# Refining a minibinder against a Clostridium DUF402 domain-containing protein

Target sequence: MKRRFANKPDWSRVLRKEFKIEFIDNEELRGYISSIHMKEITEPLIIQTKGVDYCIVDKEYSWIQYFPENKNYVLTVMIDEKHNIIQWYFDISEKYELTEDGIPFYDDLFLDIVVLTTGEVILLDEEELEEALNNKEITEKQYGDAKEQAKELIVWINKNFEKLYELTKKYYNHLQNIS

Starting binder, 73 residues: RRLRFYIEIPEKPEGKFKYIIRVGDAESARRVEELLRRRGIEYRVEYDEDLGQYAIYVNVDNLKELLEELRKL

In silico complex, binder last:
């Protein structure tokens, strides 16, 4: 189980970044949204998803994170230098908490859901979650919470991909405009 | 009316100013400044013409506490 912080203080690939955070409280979302805008990197990060290469870290890319209150996930949206969405990445997690400095953080519960711009939904790392339970690294409750949250997300995303896309663009634009 | 703001945390802060509160208009900036003055928090304000925003640089050790107060404005 790995602890992750919204401001990513130990991210060696990203040499210089701008970090923003805002609390949102409306009918659509209650929680934090954050942005990392990458100014300087060591080298691009290319990952393979379903046999296709995606560059997810490069100069002037942005990672936008959504920390919904009292939910077992954190959403990361990867956005290129031309403001196009690359992928949605849902970390299944414990509920986020705040550091004393007010920075959101969460403990990863192994399962990840990747959503491609085609709307394809891909569940990752089920084997890691099963191994973590078997090794007693997580409790039965944590395991159950992770499985249920992942199931709920997959169902919702498959029914509501257009809404996910619309909300992403809305809050990305929101972070760019403070008026 | 409820204050809209976001927090910027630069990796290379300007001296003692570790955090920047950003707001979109002068009235919002005045409301933030009033809070900062009441708390005795050292700050400076700049207008960022490129973004059309006020940038309020603050010298504070406990951002979480300040965030809670800002959310009440």

The site is the edge of a target β-sheet, flanked by a loop around D101 and the chain's end around I178. The binder's first strand pairs with target F19 and I21, while its second helix lies against the loop. All structures and outcomes here are computed, so the binding effects may be mistaken.

Every mutation is made in the binder, starting from the best design so far, called the template.

## R to M at position 4, K to A at position 64

What follows from removing two positive charges? The variant scores far below the template and has no reliable placement. Binder R4 had formed a salt bridge with target E22 and hydrogen bonds to H174 and N177, which methionine's side chain cannot reproduce. Alanine also lacks K64's reach toward target L98.

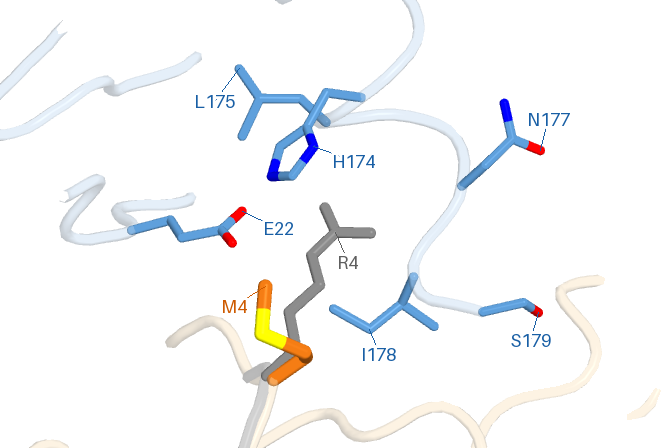
R to M at position 4 near target E22 and H174, overlaid on the earlier pose, with the old side chain gray, the new orange and the target blue. Only one of the repeated predictions is pictured each time, with dashes for its possible hydrogen bonds; only those that persist from model to model count as bonds in the text.

## E to D at position 11, K to R at position 64

Is keeping each charge enough? The modelled interaction gets much weaker, and the pose becomes uncertain. Binder E11 had paired with target K17, and K64 had rested on the loop. Aspartate is shorter and arginine bulkier, so shape may matter alongside charge.

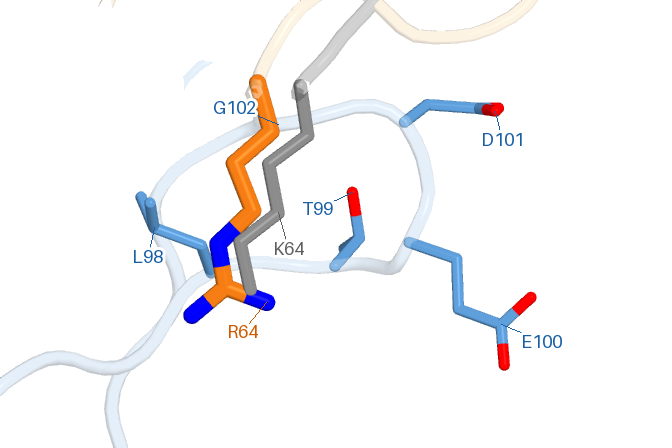
K to R at position 64, with target L98, E100 and G102.

## E to D at positions 8 and 11, L to Q at position 63

How do shorter acids and a polar helix residue fare? They score far below the template, with no dependable pose. Binder E8 only grazed the target, but E11 held target K17 and L63 leaned on D101. Glutamine may suit that packing poorly, though the effects cannot be separated.

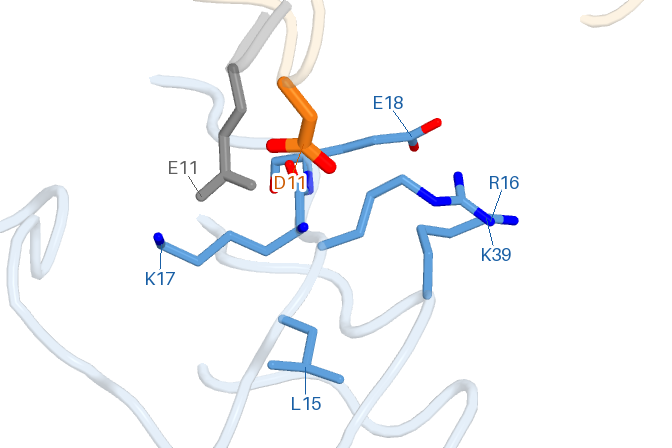
E to D at position 11, overlaid on the earlier pose near target K17.

## Y to F at position 6, Y to V at position 19, N to T at position 62

What does trimming two tyrosines and an asparagine do? Predicted binding weakens sharply, leaving the placement unresolved. Binder Y6 had covered target K20, E22 and I178, while Y19 and N62 only brushed the loop. The contacts offer no clear explanation.

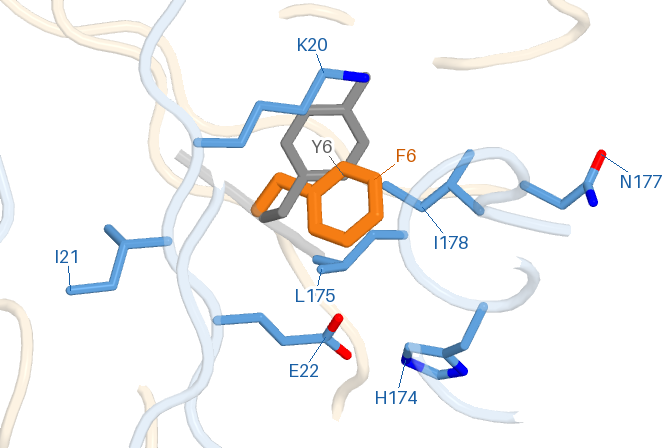
Y to F at position 6, with target K20, E22 and I178.

## Y to M at position 6, L to M at position 63

What about methionine in both strand and helix? This pair scores far above the template and replaces it. Binder M6 keeps tyrosine's partners and adds target L175. M63 still lies on D101 and gains a backbone hydrogen bond with E100, while binder Y19 now meets D101 too. An unbranched, flexible side chain may let the helix settle against the loop.

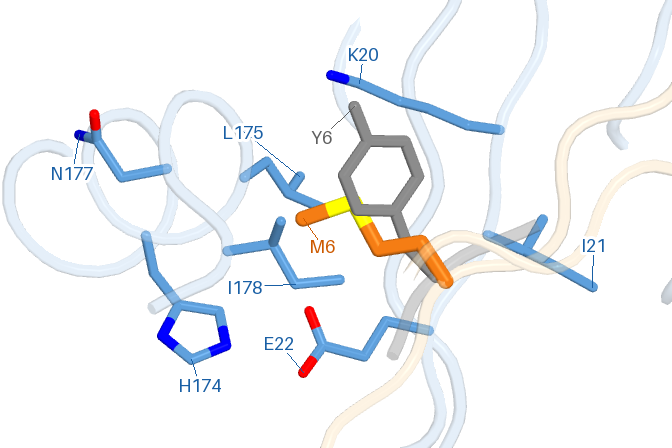
Y to M at position 6, with target K20, E22, L175 and I178.

## L to K at position 51, Q to E at position 53, M to L at position 63

How do two new charges combine with leucine's return? The modelled interaction gets weaker. Binder K51, previously a leucine with no steady partner, approaches the like-charged target K20, while E53 keeps the contact with I178. Binder positions 63 and 64 lose their backbone bonds to target E100, and L67 leaves G102, suggesting a looser helix.

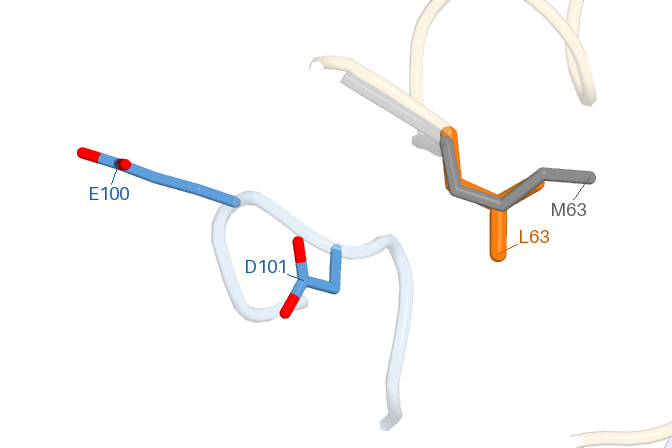
M to L at position 63, with target E100 and D101.

## E to D at position 11, M to V at position 63

Can both side chains be shorter? The result falls far below the template. Binder D11 keeps the salt bridge and hydrogen bond to target K17 but stops packing against it. With β-branched V63, the backbone bonds to target E100 disappear, as do binder Y19's contact with D101 and L67's with G102. Binder R22 also nears the like-charged target K20.

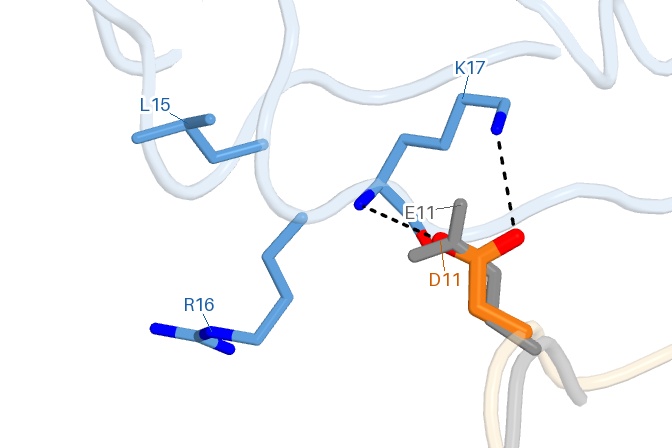
E to D at position 11, with target R16 and K17.

## F to L at position 5, E to I at position 8, V to K at position 23

How does the binder take changes in and around its sheet? Predicted binding is much weaker, with no trustworthy pose. Binder E8 had rested on target K20, and isoleucine removes a complementary charge. F5 and V23 scarcely met the target, so their replacements might instead disturb the binder's fold.

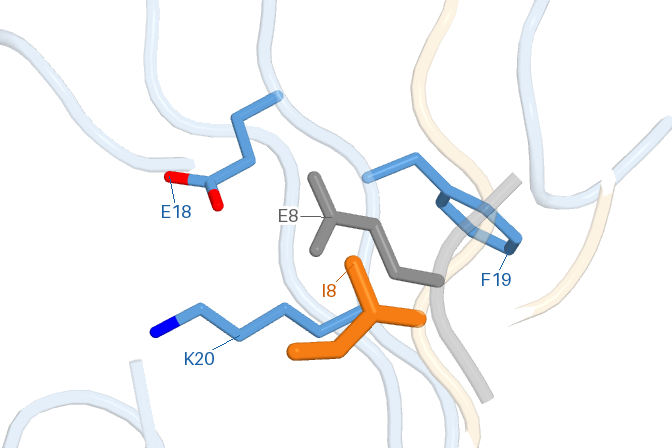
E to I at position 8, with target F19 and K20.

## I to N at position 9, R to K at position 22, M to L at position 63

What happens when this trio makes the pairing strand more polar? It scores far below the template and finds no settled position. Binder I9 had packed against target F19 and I103, hydrophobic partners ill suited to asparagine. R22 was peripheral, but M63, which had bonded to target E100, is also gone.

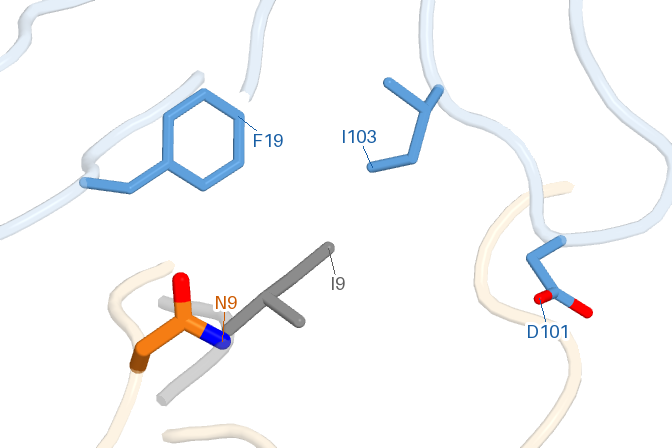
I to N at position 9, with target F19 and I103.

## R to W at position 4, M to W at position 6, M to Y at position 63

What do three large aromatics bring? The modelled interaction becomes far weaker, and no convincing complex emerges. Tryptophan cannot replace binder R4's salt bridge with target E22. The rings may also crowd the places where M6 met target L175 and M63 met D101.

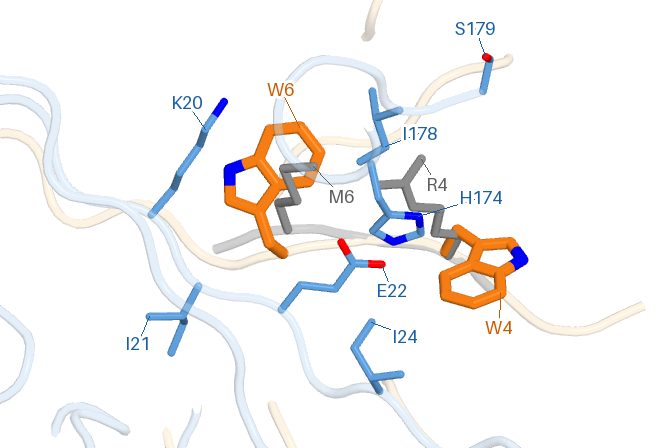
R to W at position 4 and M to W at position 6, overlaid on the earlier pose near target E22, H174 and I178.

## M to Y at position 6, L to K at position 51, Q to E at position 53

How do the two charges fare alongside tyrosine's return? This round scores above the template and is carried forward. Binder Y6 covers target K20, E22 and I178 but loses L175, K51 has no steady partner, and E53 stays on I178. These contacts do not explain the gain. Since the same charges scored lower alongside L63, keeping M63 probably matters, though position 6 differs too.

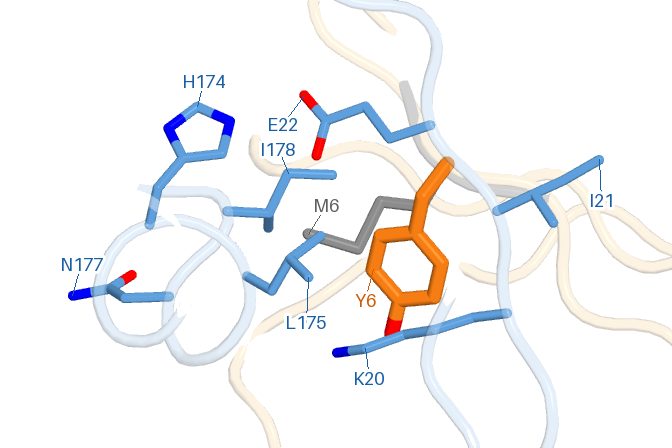
M to Y at position 6, with target K20, E22 and I178.

## E to G at position 11, Y to A at position 19, L to I at position 67

What comes of two truncations and a shifted branch? The design lands far below the template, its pose in doubt. Glycine removes the binder's charge beside target K17, and alanine removes the hydrogen bond Y19 now makes with D101. Isoleucine may also fit target Y32 differently from leucine.

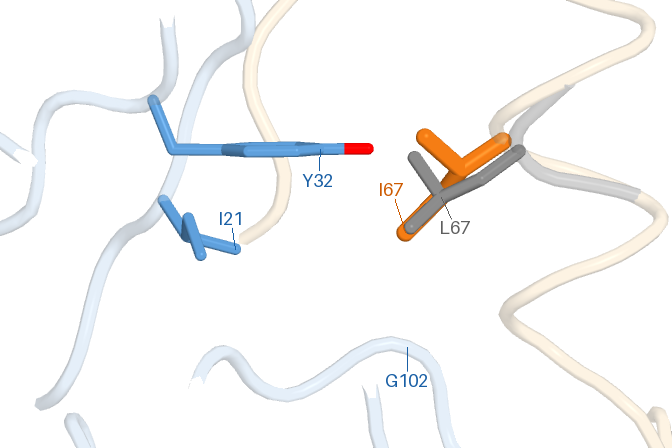
L to I at position 67, with target I21, Y32 and G102.

## Y to L at position 19, R to L at position 71

Can leucine stand in at both positions? Predicted binding gets much weaker. Binder L19 loses target D101 altogether. L71 stays on F23 and avoids arginine's like charge with R30, but gives up the hydrogen bond to Y32. The pose shifts, bringing binder F5 onto target F23 and Y32 and pulling R4 off H174. The lost polar contacts may have kept the binder aligned.

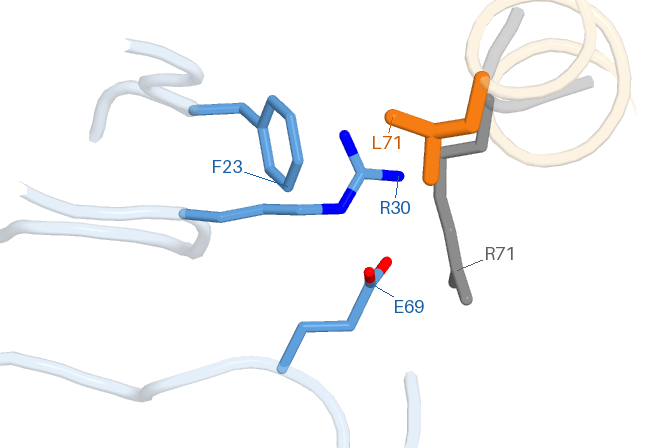
R to L at position 71 near target F23 and R30, with the old binder overlaid on the new pose.

## I to Y at position 7, E to I at position 8, E to Y at position 53

What does extra hydrophobic surface on the strands do? The variant scores below the template. Binder Y7 stays paired with target I21, reaches Y32 and hydrogen-bonds to G102's backbone. I8 packs on K20, and Y53 remains on I178. However, binder I9 moves to D101 and loses its packing and backbone bond with F19, which may outweigh the additions.

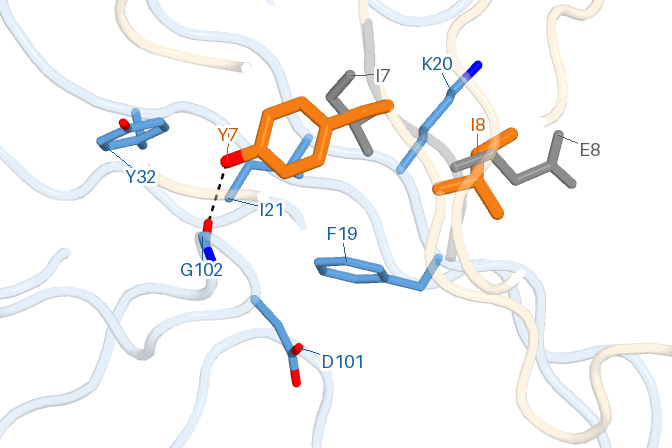
I to Y at position 7 and E to I at position 8, with target K20, I21, Y32 and G102.

## F to L at position 5, E to K at position 11

How does a charge reversal fare with a smaller hydrophobic residue? The modelled interaction weakens greatly, and the placement is unreliable. Lysine would face target K17 with a like charge, replacing a salt bridge with probable repulsion. Binder F5 had only slight contact, so its share is unclear.

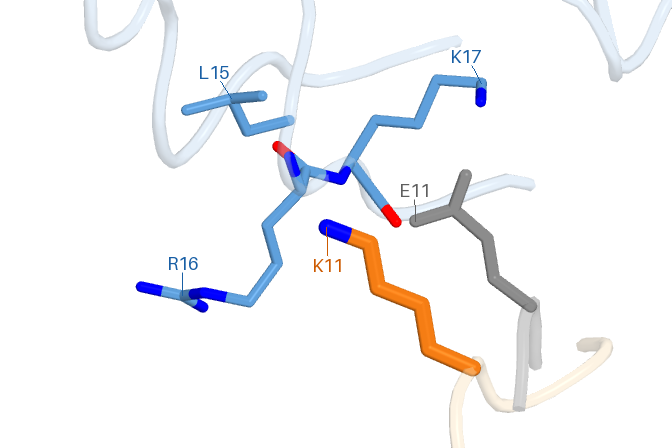
E to K at position 11, overlaid on the earlier pose near target R16 and K17.

## Y to E at position 6, R to F at position 22

What if one ring goes and another arrives? The pair scores far below the template, without a credible pose. Glutamate removes the broad surface binder Y6 laid over target K20, E22 and I178, and may repel E22. Binder R22 had only skimmed I178.

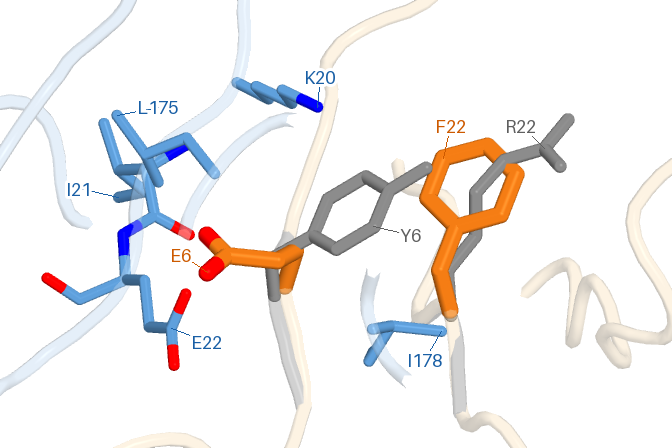
Y to E at position 6 and R to F at position 22, overlaid on the earlier pose near target E22 and I178.

## Y to Q at position 6, I to K at position 9, K to H at position 64

How does this set of polar replacements behave? Predicted binding drops steeply, and the pose is undetermined. Glutamine offers target I178 less nonpolar surface, and lysine brings charge to F19 and I103. Histidine may not lie along target L98, T99 and E100 as binder K64 did.

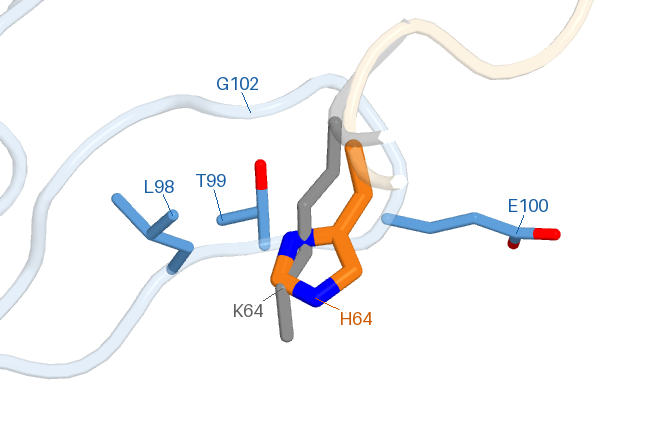
K to H at position 64, with target L98, T99 and E100.

## F to Q at position 5, R to K at position 71

What results from a polar loop residue and a different base? The variant comes in far below the template and cannot be placed with confidence. Lysine may not reproduce binder R71's packing on target F23 and hydrogen bond to Y32. F5, though hardly touching the target, might support the binder's fold.

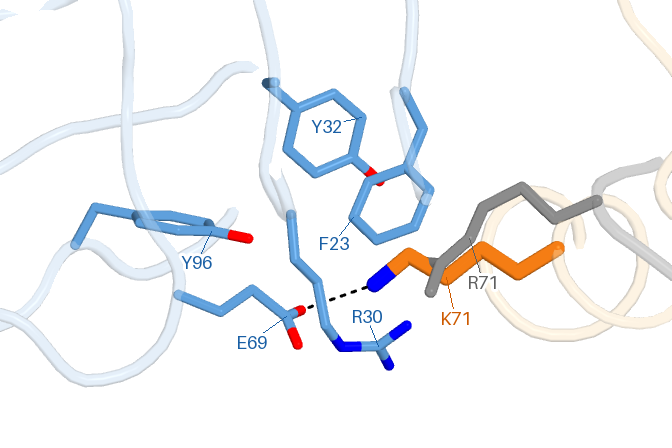
R to K at position 71, with target F23, R30 and Y32.

## The resulting design

The best design overall is the last template, which scores far above the start and has a confidently predicted interface. It carries L to K at position 51, Q to E at position 53 and L to M at position 63.

Final binder: RRLRFYIEIPEKPEGKFKYIIRVGDAESARRVEELLRRRGIEYRVEYDEDKGEYAIYVNVDNMKELLEELRKL

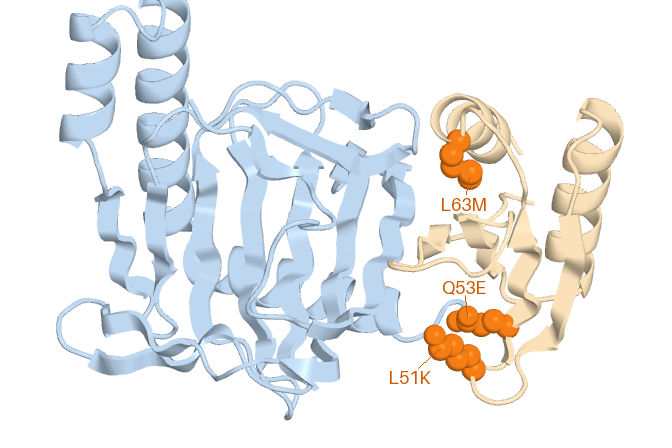
The final complex, with the target pale blue, the binder pale orange and side chains that differ from the start as orange spheres.

## What does this target want?

The predictions favor a binder strand paired with the target's sheet edge, with hydrophobic I7 and I9 against target I21, F19 and I103. At its ends, they favor binder R4 for target E22 and H174, and the long acid E11 for K17. Between them, binder position 6 suits tyrosine or methionine, covering target K20, E22 and I178.

At the target loop, the models prefer flexible M63, long K64 and a Y19 that can hydrogen-bond to target D101. Binder L67 and R71 complete the interface at target Y32 and F23.

The predictions argue against polar residues at binder positions 6 and 9, branched or aromatic ones at 63, a shortened or reversed charge at 11, and added bulk that disrupts strand pairing. Because every round combines mutations, each of these preferences remains an inference.